The target is a HEAT repeat domain-containing protein from Streptomyces rochei, or possibly one domain of it: ERWPDREDAYTTVLDTARNPNTNDDTRDVAVRVLAERWPDREDAYTTVLDTARNPNTNDDTRDVAVQALGEWWSDREDAYTTVLDIARNPNTNDDTRTAAVRALGEQWPDREDTYTTVLDIARNPNAASRGFAMHVLGDRWPDRE

The starting design is a helical minibinder of 92 residues: SRERRIERYFELAEALLDRRLGSGEARTPDDKKLIIIIFIDLYLAFEEAVEEVDDEEGEEEAFERFAEDFSREVERGLRRRRRRRRRRSRRQ

Modelled complex:
């Protein structure tokens, strides 16, 4: 039988992505599927946005949410400012910061705040993401200093 | 009800897994949740693929690809979760 009611599929994935008691591996997949299959649903967007914004979200799920914001909602200003703030926040763990820098360089290269943020990370000799930020600078802004 | 419809789809997913992977370890409620999420993702991709074919042989090939992908992704996902459950058990 075909899946005759896509709304059932949507609400199942949405509820799974929203539930902080969901096993981390299952939640990662739910967040990814939610963004990929339903990028036009406002509840999908706000769910992924809230996941990225919540520092208590487990690291793997948060990284998936950050990537999804850039891939599916790059036209949303609050997606941009959320990812930008994650890259700038000194408390962001190294893997999540790298995910944020990747999303910024891929999806928002024309924003001046993107350039300055990636540059500041590349200039920080103690940043674990320094090497990746240097790569993004050379790739996206080869003529700038 | 929505709950009954979801349970029906899970029964289809389980039947497919049993045919391709066999009746293995008991599935916890958390395992079942992972399974249905993977099923939803890949089954929707299969429905899109079937819309692009116009004969039964093409539909059968699309279904076989879906079934193989589904069983593979479930096996991977369950392997990761079993490692986590064993770690939690040792801590007790």
């Amino acid at each position: 039988e075909r899946w005759p009611d896509r709304e059932d599929a949507y609400t199942t994935v949405l509820d799974t992505a929203r539930n902080p008691n969901t096993n981390d591996d299952t939640r990662d997949v739910a967040v990814r599927v939610l963004a990929e299959r339903w990028p036009d649903r406002e509840d999908a967007y706000t769910t992924v946005l809230d996941t990225a914004r919540n520092p208590n979200t487990n690291d793997d799920t948060r990284d998936v949410a950050v990537q999804a914001l850039g891939e599916w909602w790059s036209d949303r200003e609050d997606a941009y400012t959320t990812v930008l703030d994650i890259a700038r926040n000194p408390n962001t763990n190294d893997d999540t910061r790298t995910a944020a820098v990747r999303a910024l360089g891929e999806q928002w290269p024309d924003r001046e705040d993107t350039y300055t943020t990636v540059l500041d990370i590349a200039r920080n000799p103690n940043a674990a993401s320094r090497g990746f930020a240097m790569h993004v600078l050379g790739d996206r802004w080869p003529d700038r200093e | 009800s929505r709950e009954r419809r979801i349970e029906r789809y899970f029964e289809l997913a389980e039947a497919l897994l049993d045919r391709r992977l066999g009746s293995g370890e008991a599935r916890t409620p958390d395992d079942k949740k992972l399974i249905i999420i993977i099923f939803i993702d890949l089954y929707l991709a299969f429905e899109e693929a079937v819309e692009e074919v116009d004969d039964e042989e093409g539909e059968e090939e699309a279904f076989e690809r879906f079934a193989e992908d589904f069983s593979r992704e479930v096996e991977r996902g369950l392997r990761r979760r079993r490692r986590r459950r064993r770690r939690r058990s040792r801590r007790q």

The site is a largely helical surface where the target's A9, V13, V29, A30 and V33 form a nonpolar patch, bordered by its W3 and W38 and by charged residues such as R6, D25 and R37. The binder's helix 2 lies across the patch, with helices 1 and 3 at the margins. All complexes here are modelled, so every structure and binding outcome is a prediction rather than a measurement. Mutations are made in the binder, and each variant is compared with the parent sequence, the best design up to that point.

## Positions 44 and 47

What happens with L44Q and E47Y in helix 2? The variant ranks far worse, and no reliable complex emerges. In the parent, L44 nestles against target R6, R37 and W38, while E47 forms a salt bridge with target R2. Making the first polar and the second uncharged could undermine both interactions.

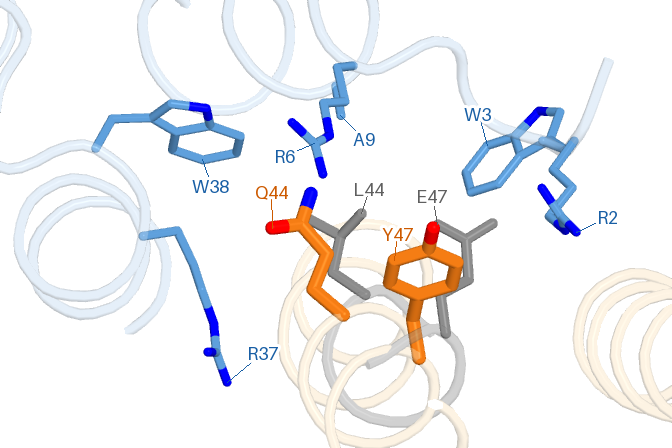
L44Q and E47Y near target R2, R6, R37 and W38, with old side chains gray, new ones orange and target residues blue. In every panel, a dashed line is a polar contact in that particular model; the description keeps to bonds found in a majority of the models.

## Positions 9 and 38

How do Y9K in helix 1 and I38T in helix 2 fare? The modelled interaction gets much weaker. Y9 rests against target W3 and P4, and I38 grazes target V29, but neither polar replacement holds a contact. L44 also loses target R6, suggesting wider loosening.

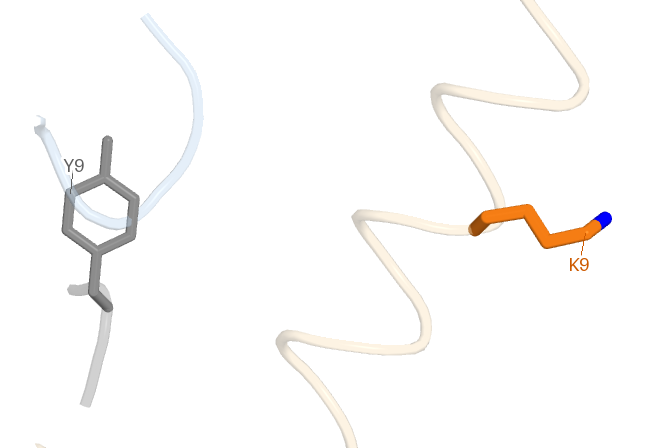
Y9K, with the parent laid onto the variant's pose.

## Positions 8 and 9

What about R8M and Y9I in helix 1? They are predicted to be tolerated, ranking about level with the parent, which stays. Neither residue at position 8 engages the target. I9 gives up target W3 but keeps P4, so an aromatic ring seems dispensable here.

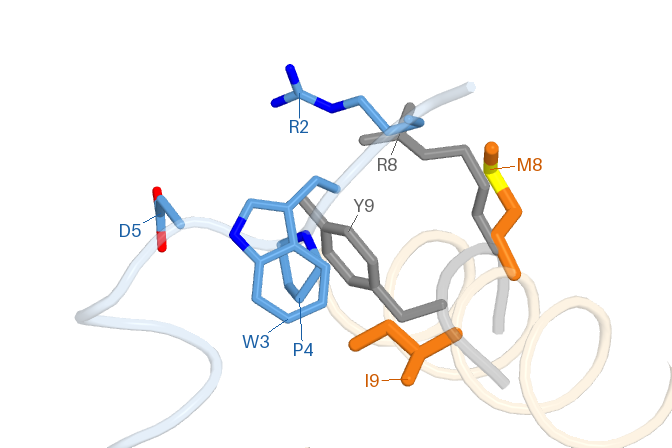
Y9I and R8M near target R2, W3, P4 and D5.

## Positions 2 and 40

What follows from R2D in helix 1 and I40M in helix 2? A much weaker binder is expected. Reversing the charge at position 2 removes a salt bridge to target D15. I40 fits among target W3, A9, T12 and V13, whereas the longer, flexible methionine meets only target P4 and A9. Either loss could be responsible.

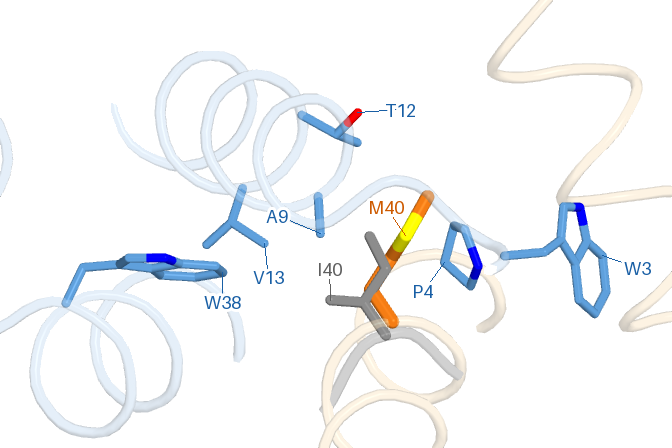
I40M near target W3, P4, A9, T12 and V13.

## Positions 9 and 51

How does Y9L in helix 1 do alongside E51Y in helix 2? The pair underperforms in silico. Leucine loses both target W3 and P4, and position 51 has no lasting contact before or after. Since the tolerated I9 keeps target P4, that contact may matter in this parent, though the accompanying mutations differ.

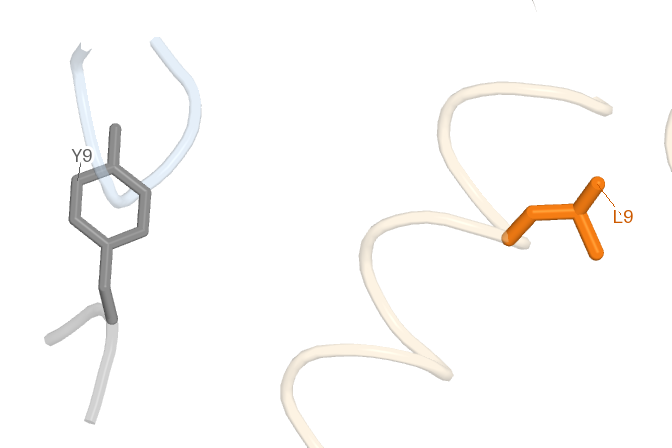
Y9L, with the parent laid onto the variant's pose.

## Positions 5 and 37

What comes of R5L in helix 1 and I37S in helix 2? They are predicted to be severely damaging, leaving the binder's placement uncertain. I37 sits amid target V13, T16, V29 and A30, a mostly nonpolar hollow that small, polar serine would fill poorly. R5's salt bridge to target D8 is sacrificed too.

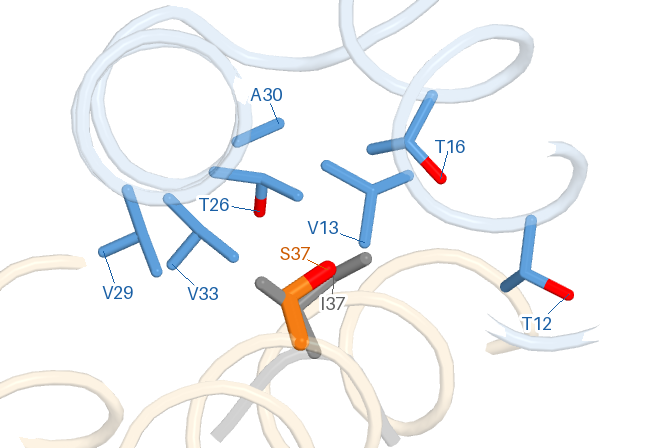
I37S near target V13, T16, V29 and A30.

## Positions 5, 41 and 45

How do the aromatic mutations R5Y, D41W and A45Y rank? Far worse, with no dependable pose. The parent's D41 holds target R37 through a salt bridge and a backbone hydrogen bond, and A45 brushes the same arginine. Large rings probably crowd this spot, and the mutations remove the charges facing target R37 and D8.

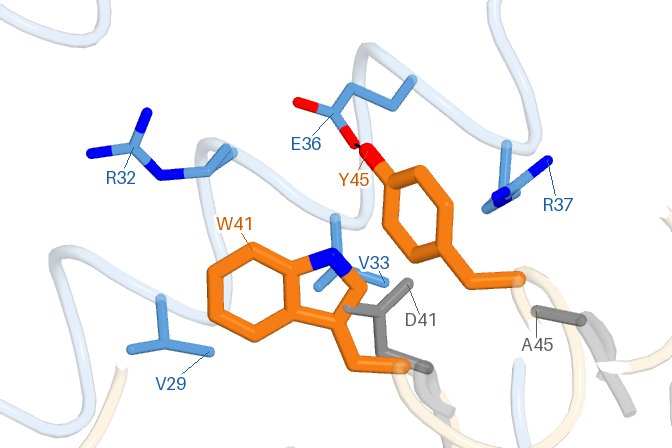
D41W and A45Y near target V33, E36 and R37.

## Positions 30, 45 and 51

What is the effect of D30N, A45F and E51N in helix 2? The variant underperforms badly in silico and finds no convincing placement. In the parent, D30 only skims target T26, A45 skims target R37, and E51 has no consistent partner. Such slight contacts leave the result unexplained, although bulk at 45 is again a suspect.

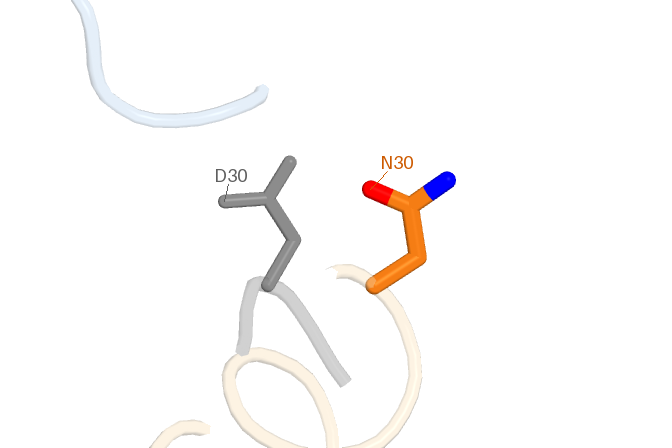
D30N, with the variant laid onto the parent's pose.

## Positions 39 and 44

What do F39L and L44N do in helix 2? The variant is expected to be a far weaker binder, and its complex cannot be modelled with confidence. F39 loses the ring that lies against target W3. Asparagine, like glutamine earlier, puts a polar amide where leucine meets target W38 and the arginines beside it, probably a poor match.

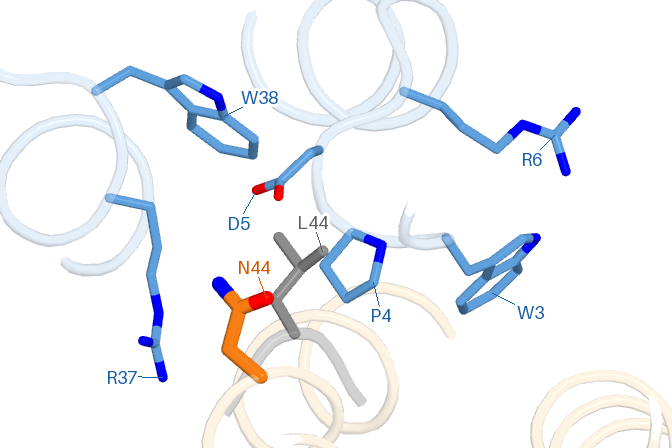
L44N near target R6, R37 and W38.

## Positions 10 and 42

Where do F10R in helix 1 and L42H in helix 2 lead? This variant ranks better and becomes the parent sequence. Neither original residue engages the target, but the long arginine donates a hydrogen bond to the backbone of target W3. H42 makes no contact, while L34 gains target V29 and I37 gains target V33. Both the new bond and the closer fit may contribute.

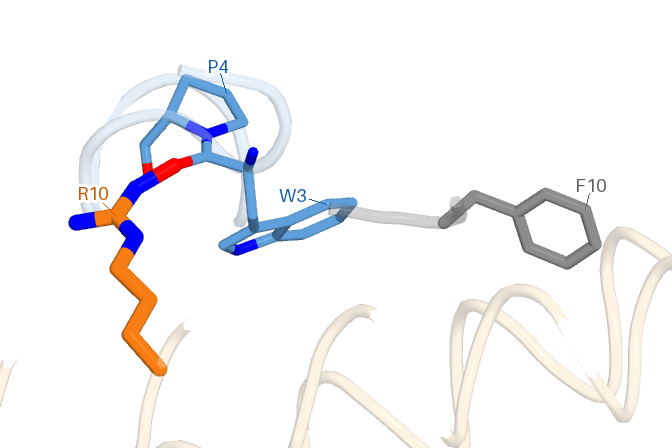
F10R near target W3 and P4, with the parent laid onto the variant's pose.

## Positions 40 and 45

How do I40L and A45L fare in helix 2? The modelled interaction weakens sharply. L40 keeps target A9 and T12 but loses W3 and V13, hinting that isoleucine's shape matters. L45 presses against target R37, which loses its backbone hydrogen bond with D41 and a salt bridge with E48. Added bulk may be displacing those polar partners.

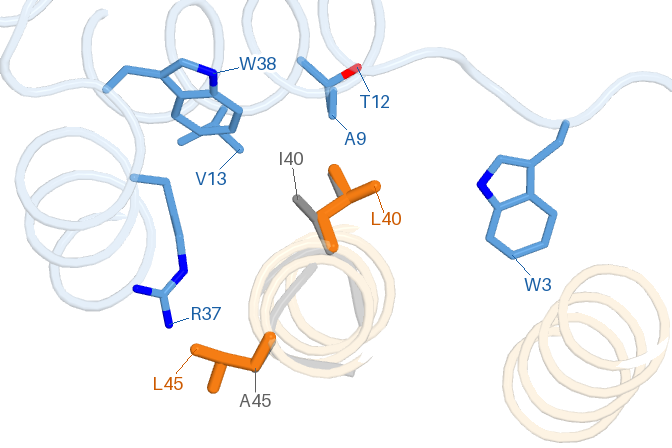
I40L and A45L near target W3, A9, T12, V13 and R37.

## Positions 44 and 47 again

What about L44I with E47D? The variant outperforms the parent in silico, and both mutations carry forward. Isoleucine preserves the contacts with target R6, R37 and W38. E47 has no stable partner in this parent, whereas the shorter aspartate forms a salt bridge with target R6. That bridge is a plausible source of the gain, though neither mutation is tested alone.

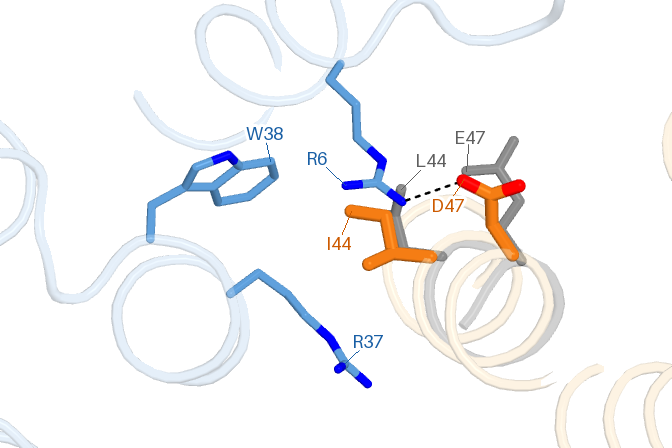
L44I and E47D near target R6, R37 and W38.

## Positions 33 and 90

What results from K33L in helix 2 and R90G in helix 3? The ranking is essentially unchanged, so the parent stays. Leucine meets target T16 and T26 just as lysine does, suggesting that the hydrocarbon matters here more than the charge. Position 90 remains out of contact, and I37 lets go of target T16.

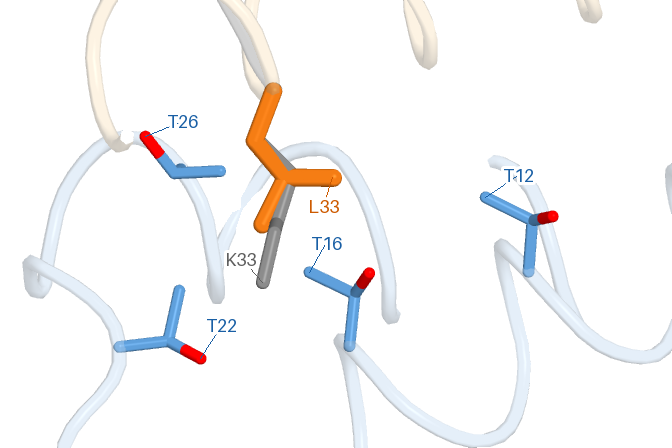
K33L near target T12, T16, T22 and T26.

## Positions 34 and 84

How does L34I in helix 2 combine with R84M in helix 3? The pair is predicted to be highly damaging. I34 retains target T26 and V29, but neutral methionine cannot replace R84's salt bridges to target D25, D28 and D60. R80 also loses its bridge to target D28. Lost charge pairing on this acidic flank is the likelier cause.

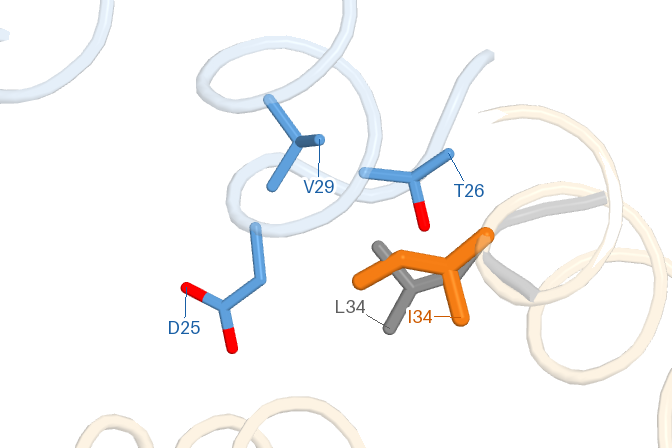
L34I near target D25, T26 and V29.

## Positions 34, 44 and 80

What happens with L34T, I44L and R80Y? The variant ranks far worse, with no trustworthy pose. Threonine offers less nonpolar surface to target T26 and V29, and tyrosine lacks the charge that pairs R80 with target D28. Leucine serves at 44 in earlier parents, so that reversion seems unlikely to explain the whole drop.

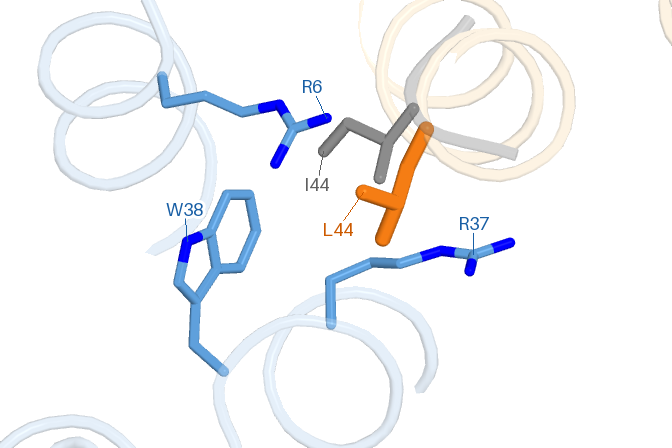
I44L near target R6, R37 and W38, with the variant laid onto the parent's pose.

## Positions 36 and 81

What do I36K in helix 2 and R81A in helix 3 bring? A weaker binder is expected. Lysine loses I36's light touch on target T12. Alanine is too short to reproduce R81's side-chain contacts with target N23 and D25, and a backbone hydrogen bond to that aspartate apparently does not compensate.

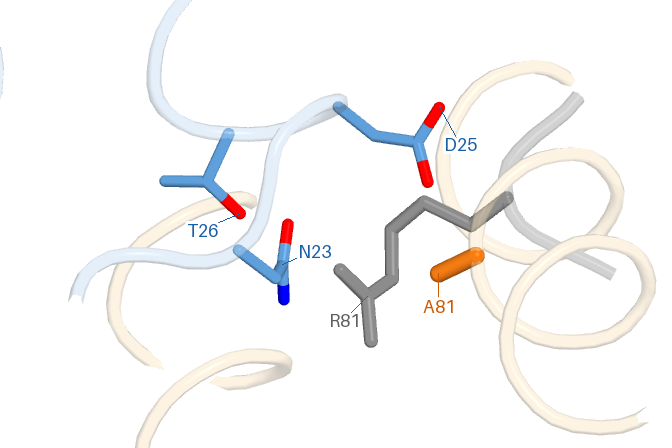
R81A near target N23, D25 and T26.

## Positions 34 and 38

How do L34S and I38W perform in helix 2? The modelled interaction becomes far weaker. The pose shifts, and neither new residue keeps the parent's contact with target V29. K33 and I37 lose target T16, and D47's bridge to target R6 breaks. Shrinking one side chain while enlarging its neighbour a turn away probably unseats the helix.

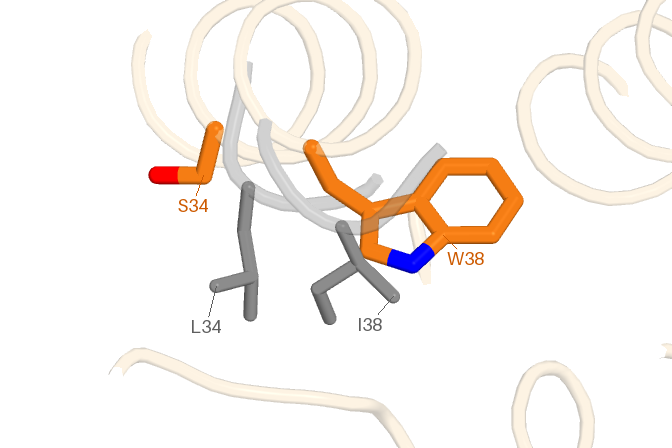
L34S and I38W, with the parent laid onto the variant's pose.

## Positions 18, 33 and 77

What is the outcome of D18E, K33L and G77E, one in each helix? Together they are predicted to be advantageous, and all enter the parent sequence. E18 makes no contact, and L33 keeps target T16 and T26. D30 gains a hydrogen bond to target N23 and R81 a salt bridge to target D25, although R80 loses its bridge to target D28, and both E77 and D30 sit near the like-charged target D25.

K33L with R90G makes little difference, so the other mutations or the combination probably matter. Glutamate may steady helix 3 better than glycine does.

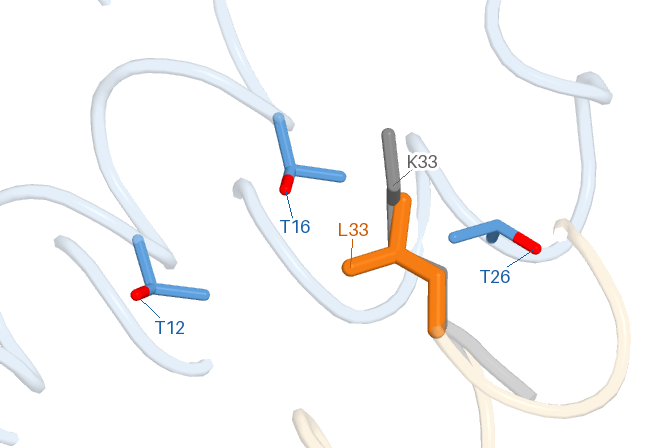
K33L near target T12, T16 and T26.

## Positions 30 and 33

How do D30L and L33E in helix 2 compare with this parent? They rank worse. D30 hydrogen-bonds to target N23 and T26, which leucine can only graze. E33 keeps target T26 but loses T16. Helix 1 gains contacts with target W3 and D8, apparently too little to offset these losses.

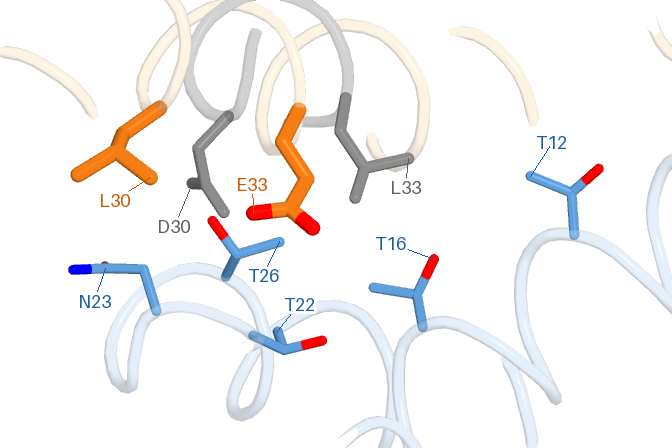
L33E and D30L near target T16, N23 and T26.

## What the target wants

The best design carries F10R, D18E, K33L, L42H, L44I, E47D and G77E, and ranks far better than the start in silico: SRERRIERYRELAEALLERRLGSGEARTPDDKLLIIIIFIDHYIAFDEAVEEVDDEEGEEEAFERFAEDFSREVERELRRRRRRRRRRSRRQ

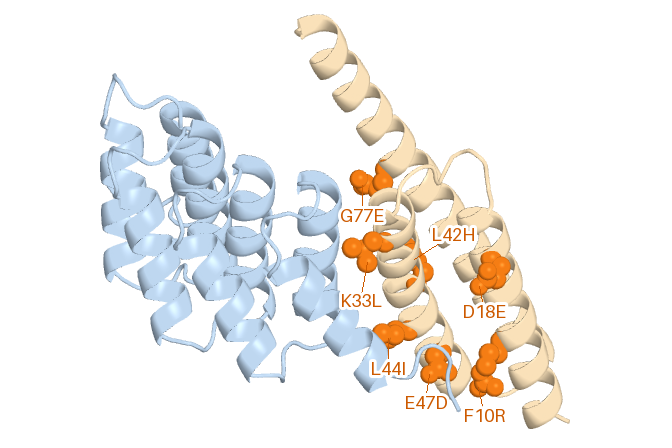
The final complex, with the target pale blue, the binder pale orange and side chains that differ from the start as orange spheres.

The predictions favor a nonpolar face on helix 2. I37 and I40 cover the patch around target V13, L34 meets target T26 and V29, and F39 and Y43 lie against target W3. Position 44 suits isoleucine or leucine beside target W38, and position 33 accepts leucine or lysine.

Around that core, they favor matched charges and hydrogen bonds. D41, D47, E48, E51 and E73 pair with the target's arginines R2, R6, R32 and R37. D30 hydrogen-bonds to target N23 and T26, and arginines in helix 3, notably R81 in the final model, face the acidic flank around target D25.

The predictions disfavor variants with polar residues at 34, 37 or 44, methionine or leucine at 40, bulk at 45, or uncharged replacements for D30, D41, R80, R81 or R84. Because mutations always come in groups, these preferences for individual positions remain inferences.